# Reading a minibinder interface on a Leptospira protein

The target is a gluconate 2-dehydrogenase subunit 3 family protein from Leptospira: MENRTYRFSRKTFLRFGLVGTAALFLGGTVCIFKSSSRFIPKSLFFSDDELNTMAALAEAILPEGKNVPTYKQAEVLERLDEEFYFVDPFLSEDFKSLILVIEYLPIFQGKFSRFSRMPLDSRRSFLNSLADTNSDLIRAVWANLRMPIYLVYYGHPSTFHMISYEGPFGNPPEKLSESRIYYKKMIGGTDVG

The starting binder has 63 residues: DLREELLRLRDDDPDAFLSEALYYFFFDDNDEFFDLFQSFPFPDDEEIPELIKEIFDFLSKNR

Predicted starting complex, target first:
């Protein structure tokens, strides 16, 4: 196997913590004006701010159109929270660092706005520019952040008609798995908290 | 093996593919999966559905 310029290294995730810390420091200075008003579902793993960034990302990368489900209708945020709730915390915290990086990267590149505060067309233009970057780290951040959103979206039954697909199993099972039952119990218990 | 435990716990759930795909992204060094992903290094909007179907087919094949 030859070396490839876009091969993702597992060691890249260890460095996300350092970049995330620097962005948090700068973001803490700029983030006094956090005023997002997007619908944010209840969650066990992600913060409201993290979900807001992921919502802004989903809005920018998922398809639009008649009979095309939105990220809300495909329950993208809810399912991402559920999946990452069960992932090893060491790895799942690295994903939170990716969210932080994408939120503040526009500021590091000379924009005057966090990603989630940018107009939709500006968000799309910014994301498209990441594909042309010379930074392997930024390409890895973008690839690893984007793919879970796509997997959850196209893995939701409401989207299968768009790609002539019957789903991973063809038929959903009659009963929820033990982990999904547990998650639903825990998320229901947090609303009174 | 963590992957095997995740598959065993969610075996009949269509959403187990999501858990397994996330595992491959963050934890597994499977070269076949990595090469599949590299076939679409920065997919445009029209390439994404094909990549997702290929990922799901890969996961199906290995059950």

The site has a hydrophobic stretch, including target F84, L91, M147, L151 and Y154, and a polar patch around target R79, E83, S179 and R180. The binder faces it with four helices and their connecting loops. All structures and binding outcomes here come from prediction, not experiment. Each mutant is built on, and compared with, the best design so far, called the reference. Mutations always refer to the binder.

## Helices 1 and 4 and their surroundings

Q: What does L9E do in helix 1?

A: It is predicted to boost binding, and it enters the reference. L9 only grazes target S177, and E9 has no lasting target contact here, so direct contacts do not explain the gain. Glutamate may simply suit a position near polar residues better than leucine does.

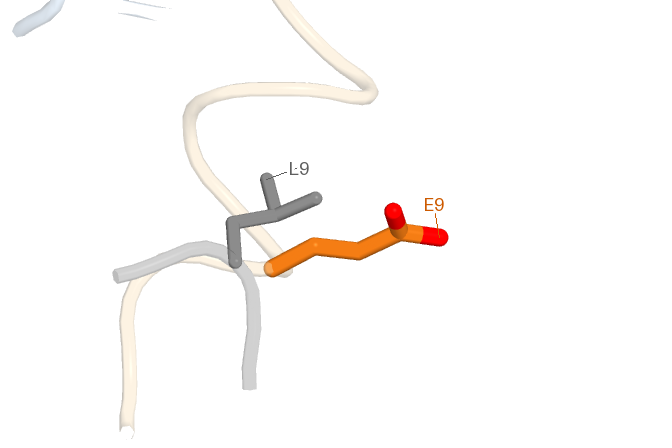
L9E, with no target residue close enough to draw; close-ups show the old side chain in gray, the new in orange and target residues in blue. Only one of the repeated predictions is pictured each time, with dashes for its possible hydrogen bonds; some don't hold up in repeat predictions, and the text doesn't count them.

Q: How does the mutant with D44M, in the loop before helix 4, and P49V, within that helix, fare?

A: It is less likely to bind, by the model, and is dropped. D44 has no regular partner, while P49 rests against target Y154 and I163. The mutant cannot be placed reliably, and the blame cannot be assigned to either mutation.

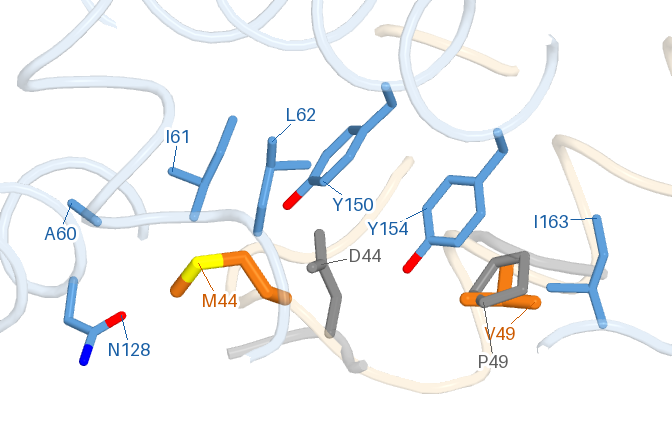
P49V and D44M, with target residues including Y150, Y154 and I163.

Q: What follows from K53Y in helix 4?

A: The calculation disfavors it, so lysine stays. K53 lies against target Y165, and with tyrosine the binding arrangement becomes uncertain. A flexible chain may fit here where a rigid ring does not.

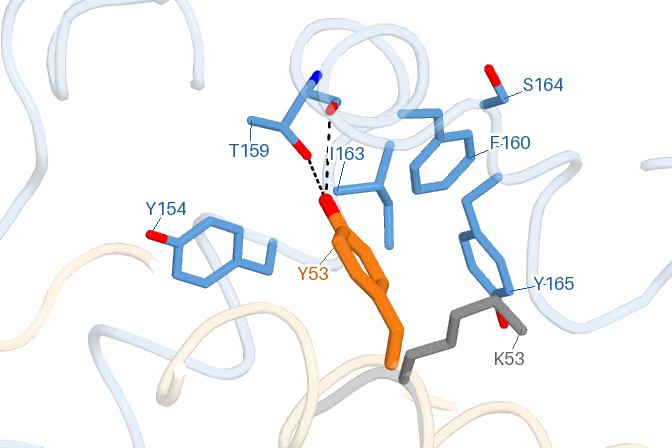
K53Y, with target residues including I163, S164 and Y165.

Q: What happens with L6I in helix 1?

A: It is expected to hurt and is not kept. L6 touches target F86, E178, S179 and Y182, whereas I6 reaches only F86 and S179. Isoleucine branches closer to the backbone, which may cost it some reach in this reference.

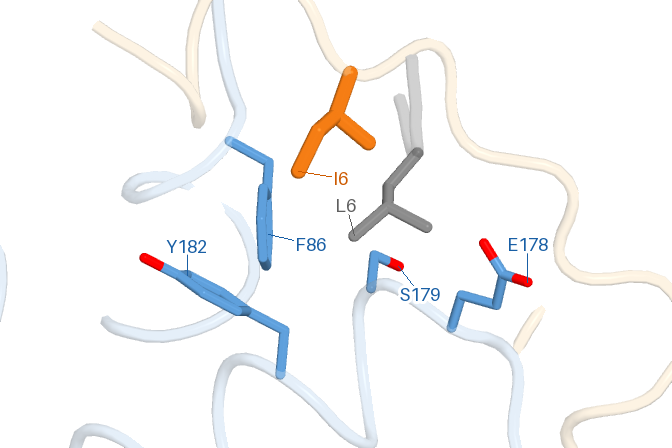
L6I, with target F86, E178, S179 and Y182.

Q: What is the effect of F56I in helix 4?

A: Binding is predicted to diminish, and F56 stays. Its ring sits among target L151, Y154, G155 and Y165, while the mutant has no dependable placement. Isoleucine is also hydrophobic, but is probably too small to span that surface.

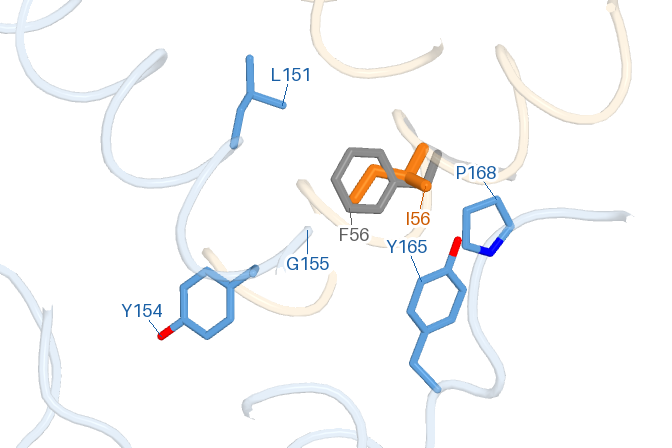
F56I, with target L151, Y154, G155, Y165 and P168.

Q: How do R3Y in helix 1 and S60D in helix 4 perform together?

A: The pair is favored by the calculation, and both join the reference. R3 hydrogen-bonds to the backbone of target Y85 and V87, while Y3 instead leans on target F86 and V87. S60 only brushes target P168, but D60 hydrogen-bonds to target Y165. Either the new packing or the new bond could be responsible.

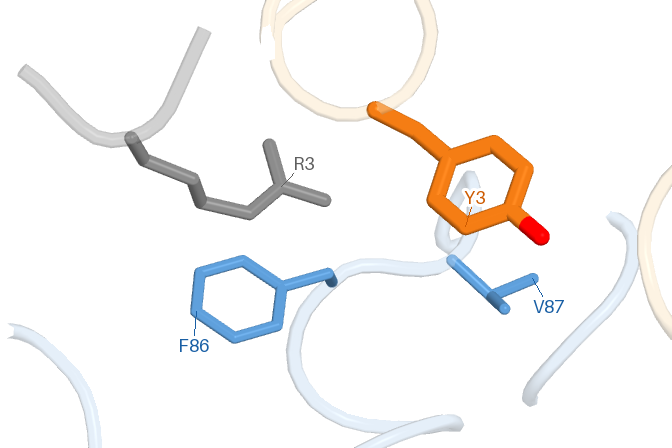
R3Y, with target F86 and V87 and the old binder laid onto the new pose.

## Helix 2 and the polar patch

Q: What does D15E do in the loop before helix 2?

A: It leaves predicted binding about the same, so D15 stays. Both residues make a backbone hydrogen bond with target R79 and a salt bridge with target R180. The longer glutamate also forms a salt bridge with R79, to no evident benefit.

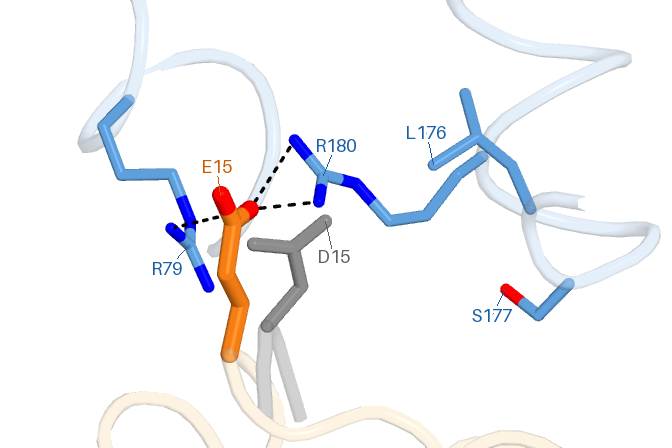
D15E, with target R79, L176, S177 and R180.

Q: What comes of A21L in helix 2?

A: The mutant is far less likely to bind, by the model, and is discarded. A21 just reaches target L151, and leucine makes fuller contact with it. That contact does not explain the loss, though a larger side chain may crowd a closely fitted spot.

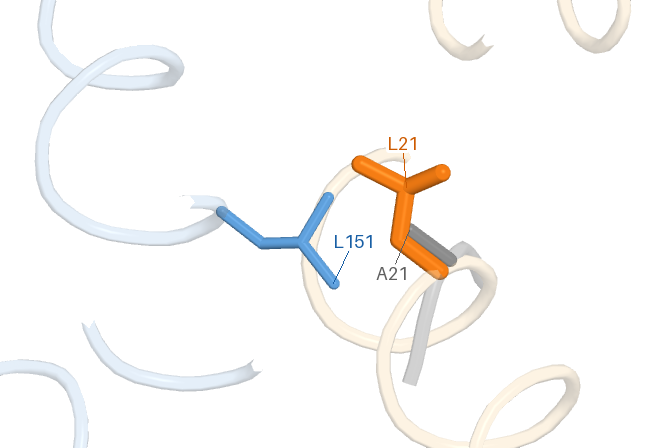
A21L, with target L151.

Q: What about D15T, in the loop before helix 2?

A: The calculation is essentially indifferent, and the reference is unchanged. T15 keeps the backbone bond with target R79 and replaces the salt bridge to target R180 with a hydrogen bond. A negative charge therefore seems optional here.

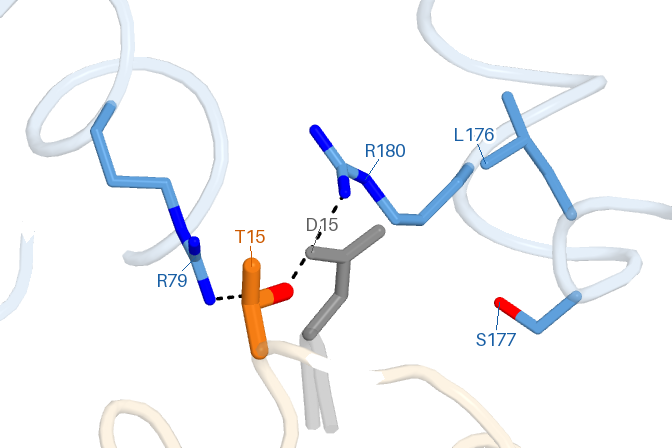
D15T, with target R79, L176, S177 and R180.

Q: What happens when L6I is paired with F37T in helix 3?

A: The pair is expected neither to help nor to hurt, and is not adopted. I6 keeps target F86 but loses S179. T37 gives up the phenylalanine's contact with target M147 and only skims target R10. L6I alone was disfavored in an earlier reference, so either its cost depends on context or F37T offsets it.

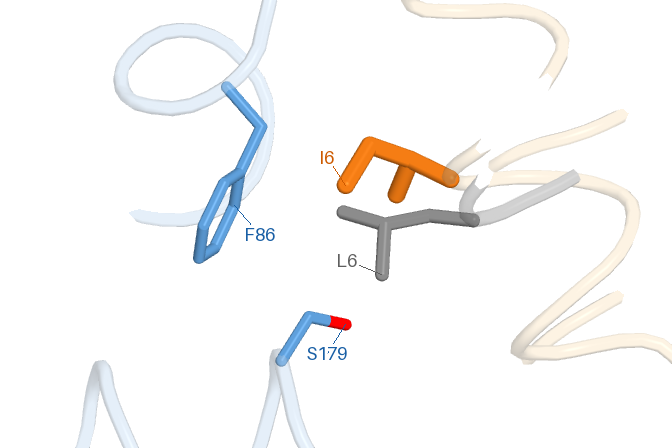
L6I, with target F86 and S179.

Q: How does F25E in helix 2 turn out?

A: It is predicted to diminish binding, so F25 remains. The ring covers target N144, M147 and P148, whereas E25 has only a backbone hydrogen bond with target R7. A charged group is probably a poor substitute on this largely nonpolar surface.

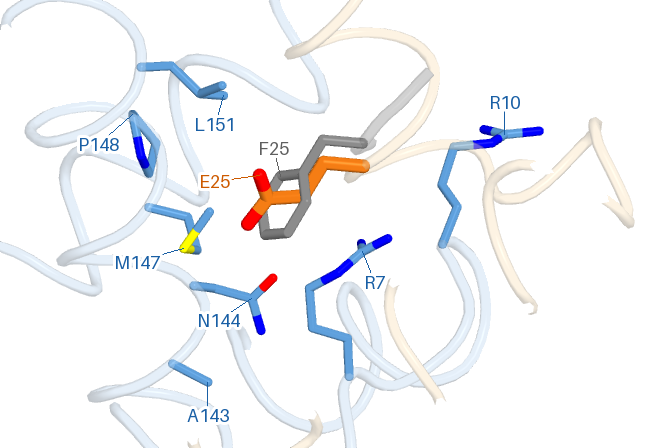
F25E, with target residues including R7, N144, M147 and P148.

Q: What does S19T do in helix 2?

A: It is expected to help and is carried forward. S19 hydrogen-bonds to target E83, and T19 bonds to both E83 and R79. Threonine keeps the hydroxyl and adds a methyl group, which may hold it in a useful orientation. Elsewhere, binder L2 gains contact with target V87 and D88.

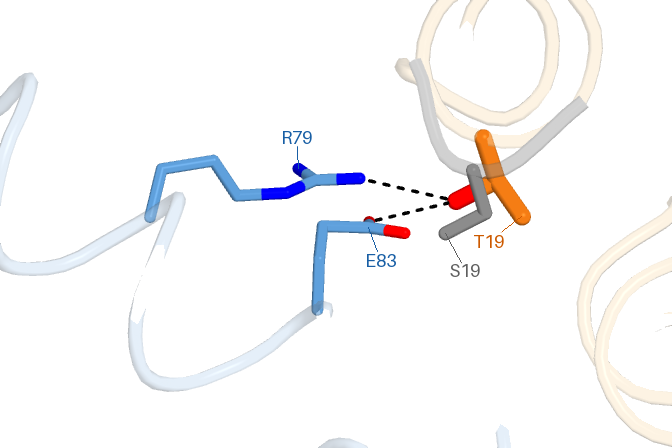
S19T, with target R79 and E83.

Q: What is the result of R10N in helix 1?

A: It is disfavored by the calculation, and arginine stays. Binder R10 forms a salt bridge with target E83 and a hydrogen bond with target S179, despite lying near the like charges of target R79 and R180. N10 bonds only to target S177. Arginine's reach and charge appear to outweigh the repulsion.

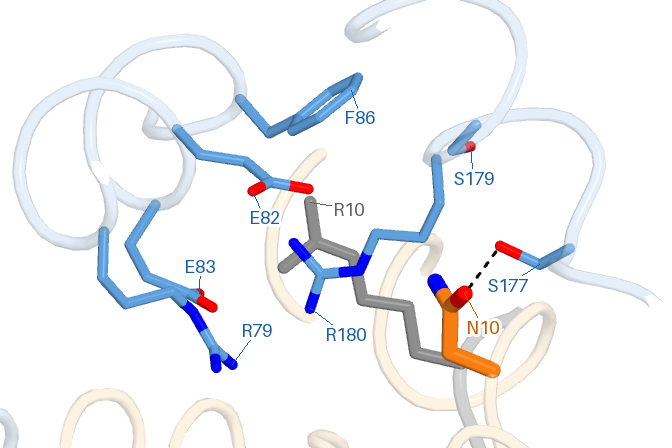
R10N, with target residues including R79, E83, S177, S179 and R180.

## Helix 3 and the flanks of the site

Q: How do D31E and F37L, both in helix 3, fare?

A: This mutant is more likely to bind, by the model, and becomes the reference. Neither D31 nor E31 has a persistent target contact, and L37 loses the contact F37 makes with target M147. These contacts do not account for the gain. Both new residues are good helix formers, so the effect may lie within the binder.

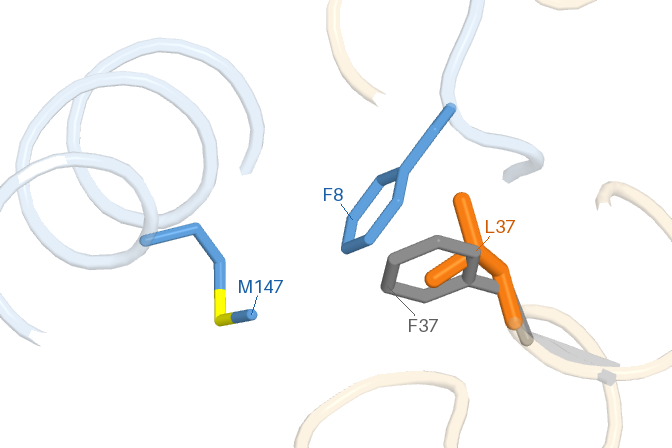
F37L, with target F8 and M147.

Q: What do E9A in helix 1 and L51E in helix 4 do together?

A: They are expected to hurt badly, and neither is kept. In this reference, E9 hydrogen-bonds to target S179 and the backbone of target E178, while L51 rests on target M147. The mutant has no trustworthy docking arrangement. Removing those bonds or putting a charge against methionine could each be the cause.

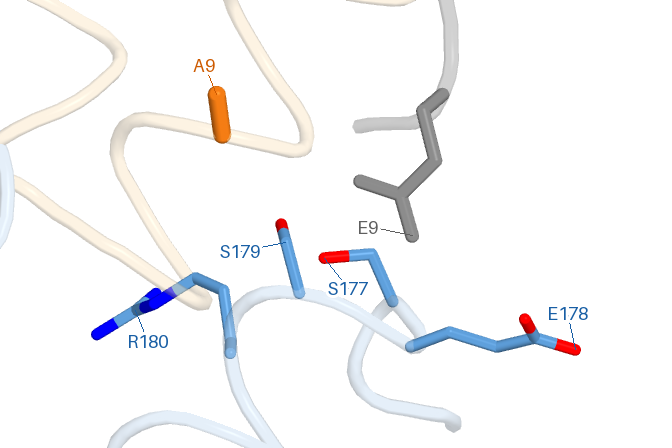
E9A, with target S177, E178, S179 and R180 and the mutant laid onto the earlier design's pose.

Q: What follows from Q38L in helix 3 with R63F at the C-terminus?

A: Binding is predicted to diminish sharply, and the pair is dropped. Q38 lightly touches target T5, while L38 settles against target R139 and A143. R63 grazes target F169, but F63 finds no stable partner. The binder shifts, and its F26 loses target L91. The new contacts may come at the expense of the central fit, though neither mutation is isolated.

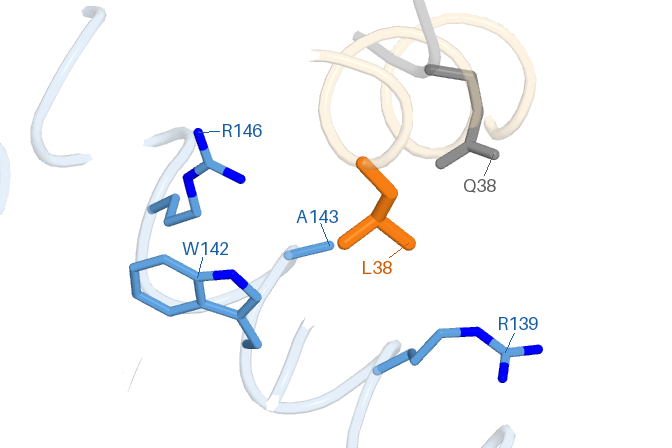
Q38L, with target R139, W142, A143 and R146 and the old binder laid onto the new pose.

Q: What does F42Y do in the loop after helix 3?

A: The calculation favors it, and it joins the reference. F42 touches target A131, R139 and W142, whereas Y42 retains only R139, so its contacts offer no clear explanation. The hydroxyl may suit a partly exposed position. Elsewhere, binder F27 gains a backbone hydrogen bond with target K11, and binder F26 loses one with target R10.

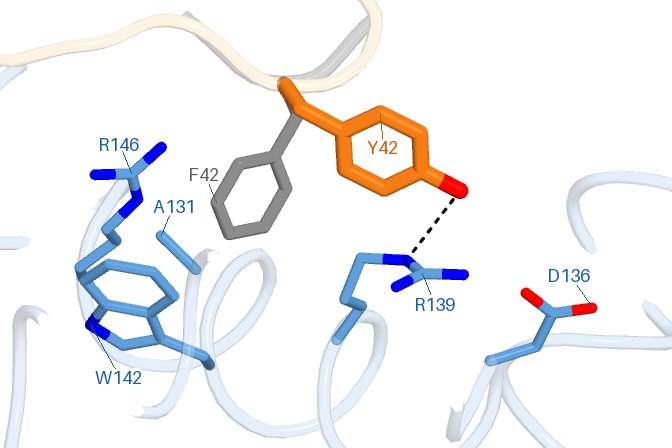
F42Y, with target residues including A131, R139 and W142.

Q: How does L2I in helix 1 perform with D15Q?

A: The pair is expected to hurt and is not kept. L2 touches target V87 and D88, with a backbone hydrogen bond to D88, while I2 keeps only the packing against D88. Q15 hydrogen-bonds to target R79 but loses the salt bridges to R79 and R180. Since uncharged T15 was tolerated, L2I may contribute, but the two are not tested separately.

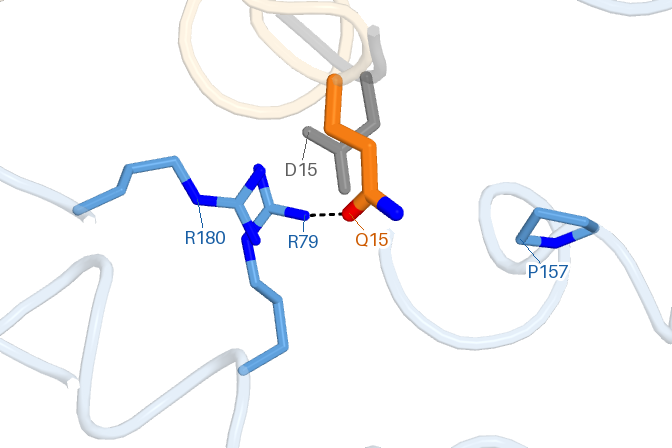
D15Q, with target R79, P157 and R180.

## The whole interface

The best design carries R3Y, L9E, S19T, D31E, F37L, F42Y and S60D. It is far more likely to bind than the starting design, by the model, and its predicted interface is confident.

Its sequence is: DLYEELLRERDDDPDAFLTEALYYFFFDDNEEFFDLLQSFPYPDDEEIPELIKEIFDFLDKNR

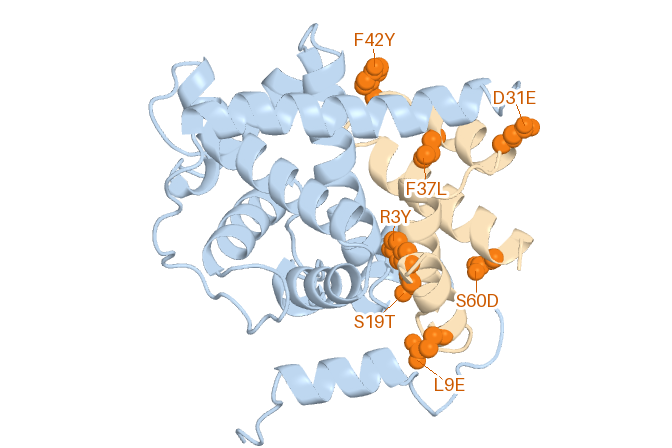
The final complex, with the target in pale blue, the binder in pale orange and side chains that differ from the start as orange spheres.

On the hydrophobic stretch, the predictions favor aromatic rings at binder 25, against target M147 and P148, and at binder 56, against target Y154 and Y165. They favor a small residue at binder 21, facing target L151, and lysine over tyrosine at binder 53. Binder F17, L22, F26 and I52 also cover this surface, though none is mutated here.

At the polar patch, the predictions favor arginine at binder 10 and threonine at binder 19, both engaging target E83, and glutamate at binder 9, near target S177 and S179. Binder 15 accepts aspartate, glutamate or threonine. On the flanks, Y42 is favored on its own, while Y3 with D60, and E31 with L37, are supported only as pairs.

The calculations argue against bulk at binder 21, replacing the rings at 25 and 56 with smaller or charged groups, and shortening binder R10 to a neutral residue. They also caution against adding hydrophobic contacts at the edge when the central fit shifts as a result.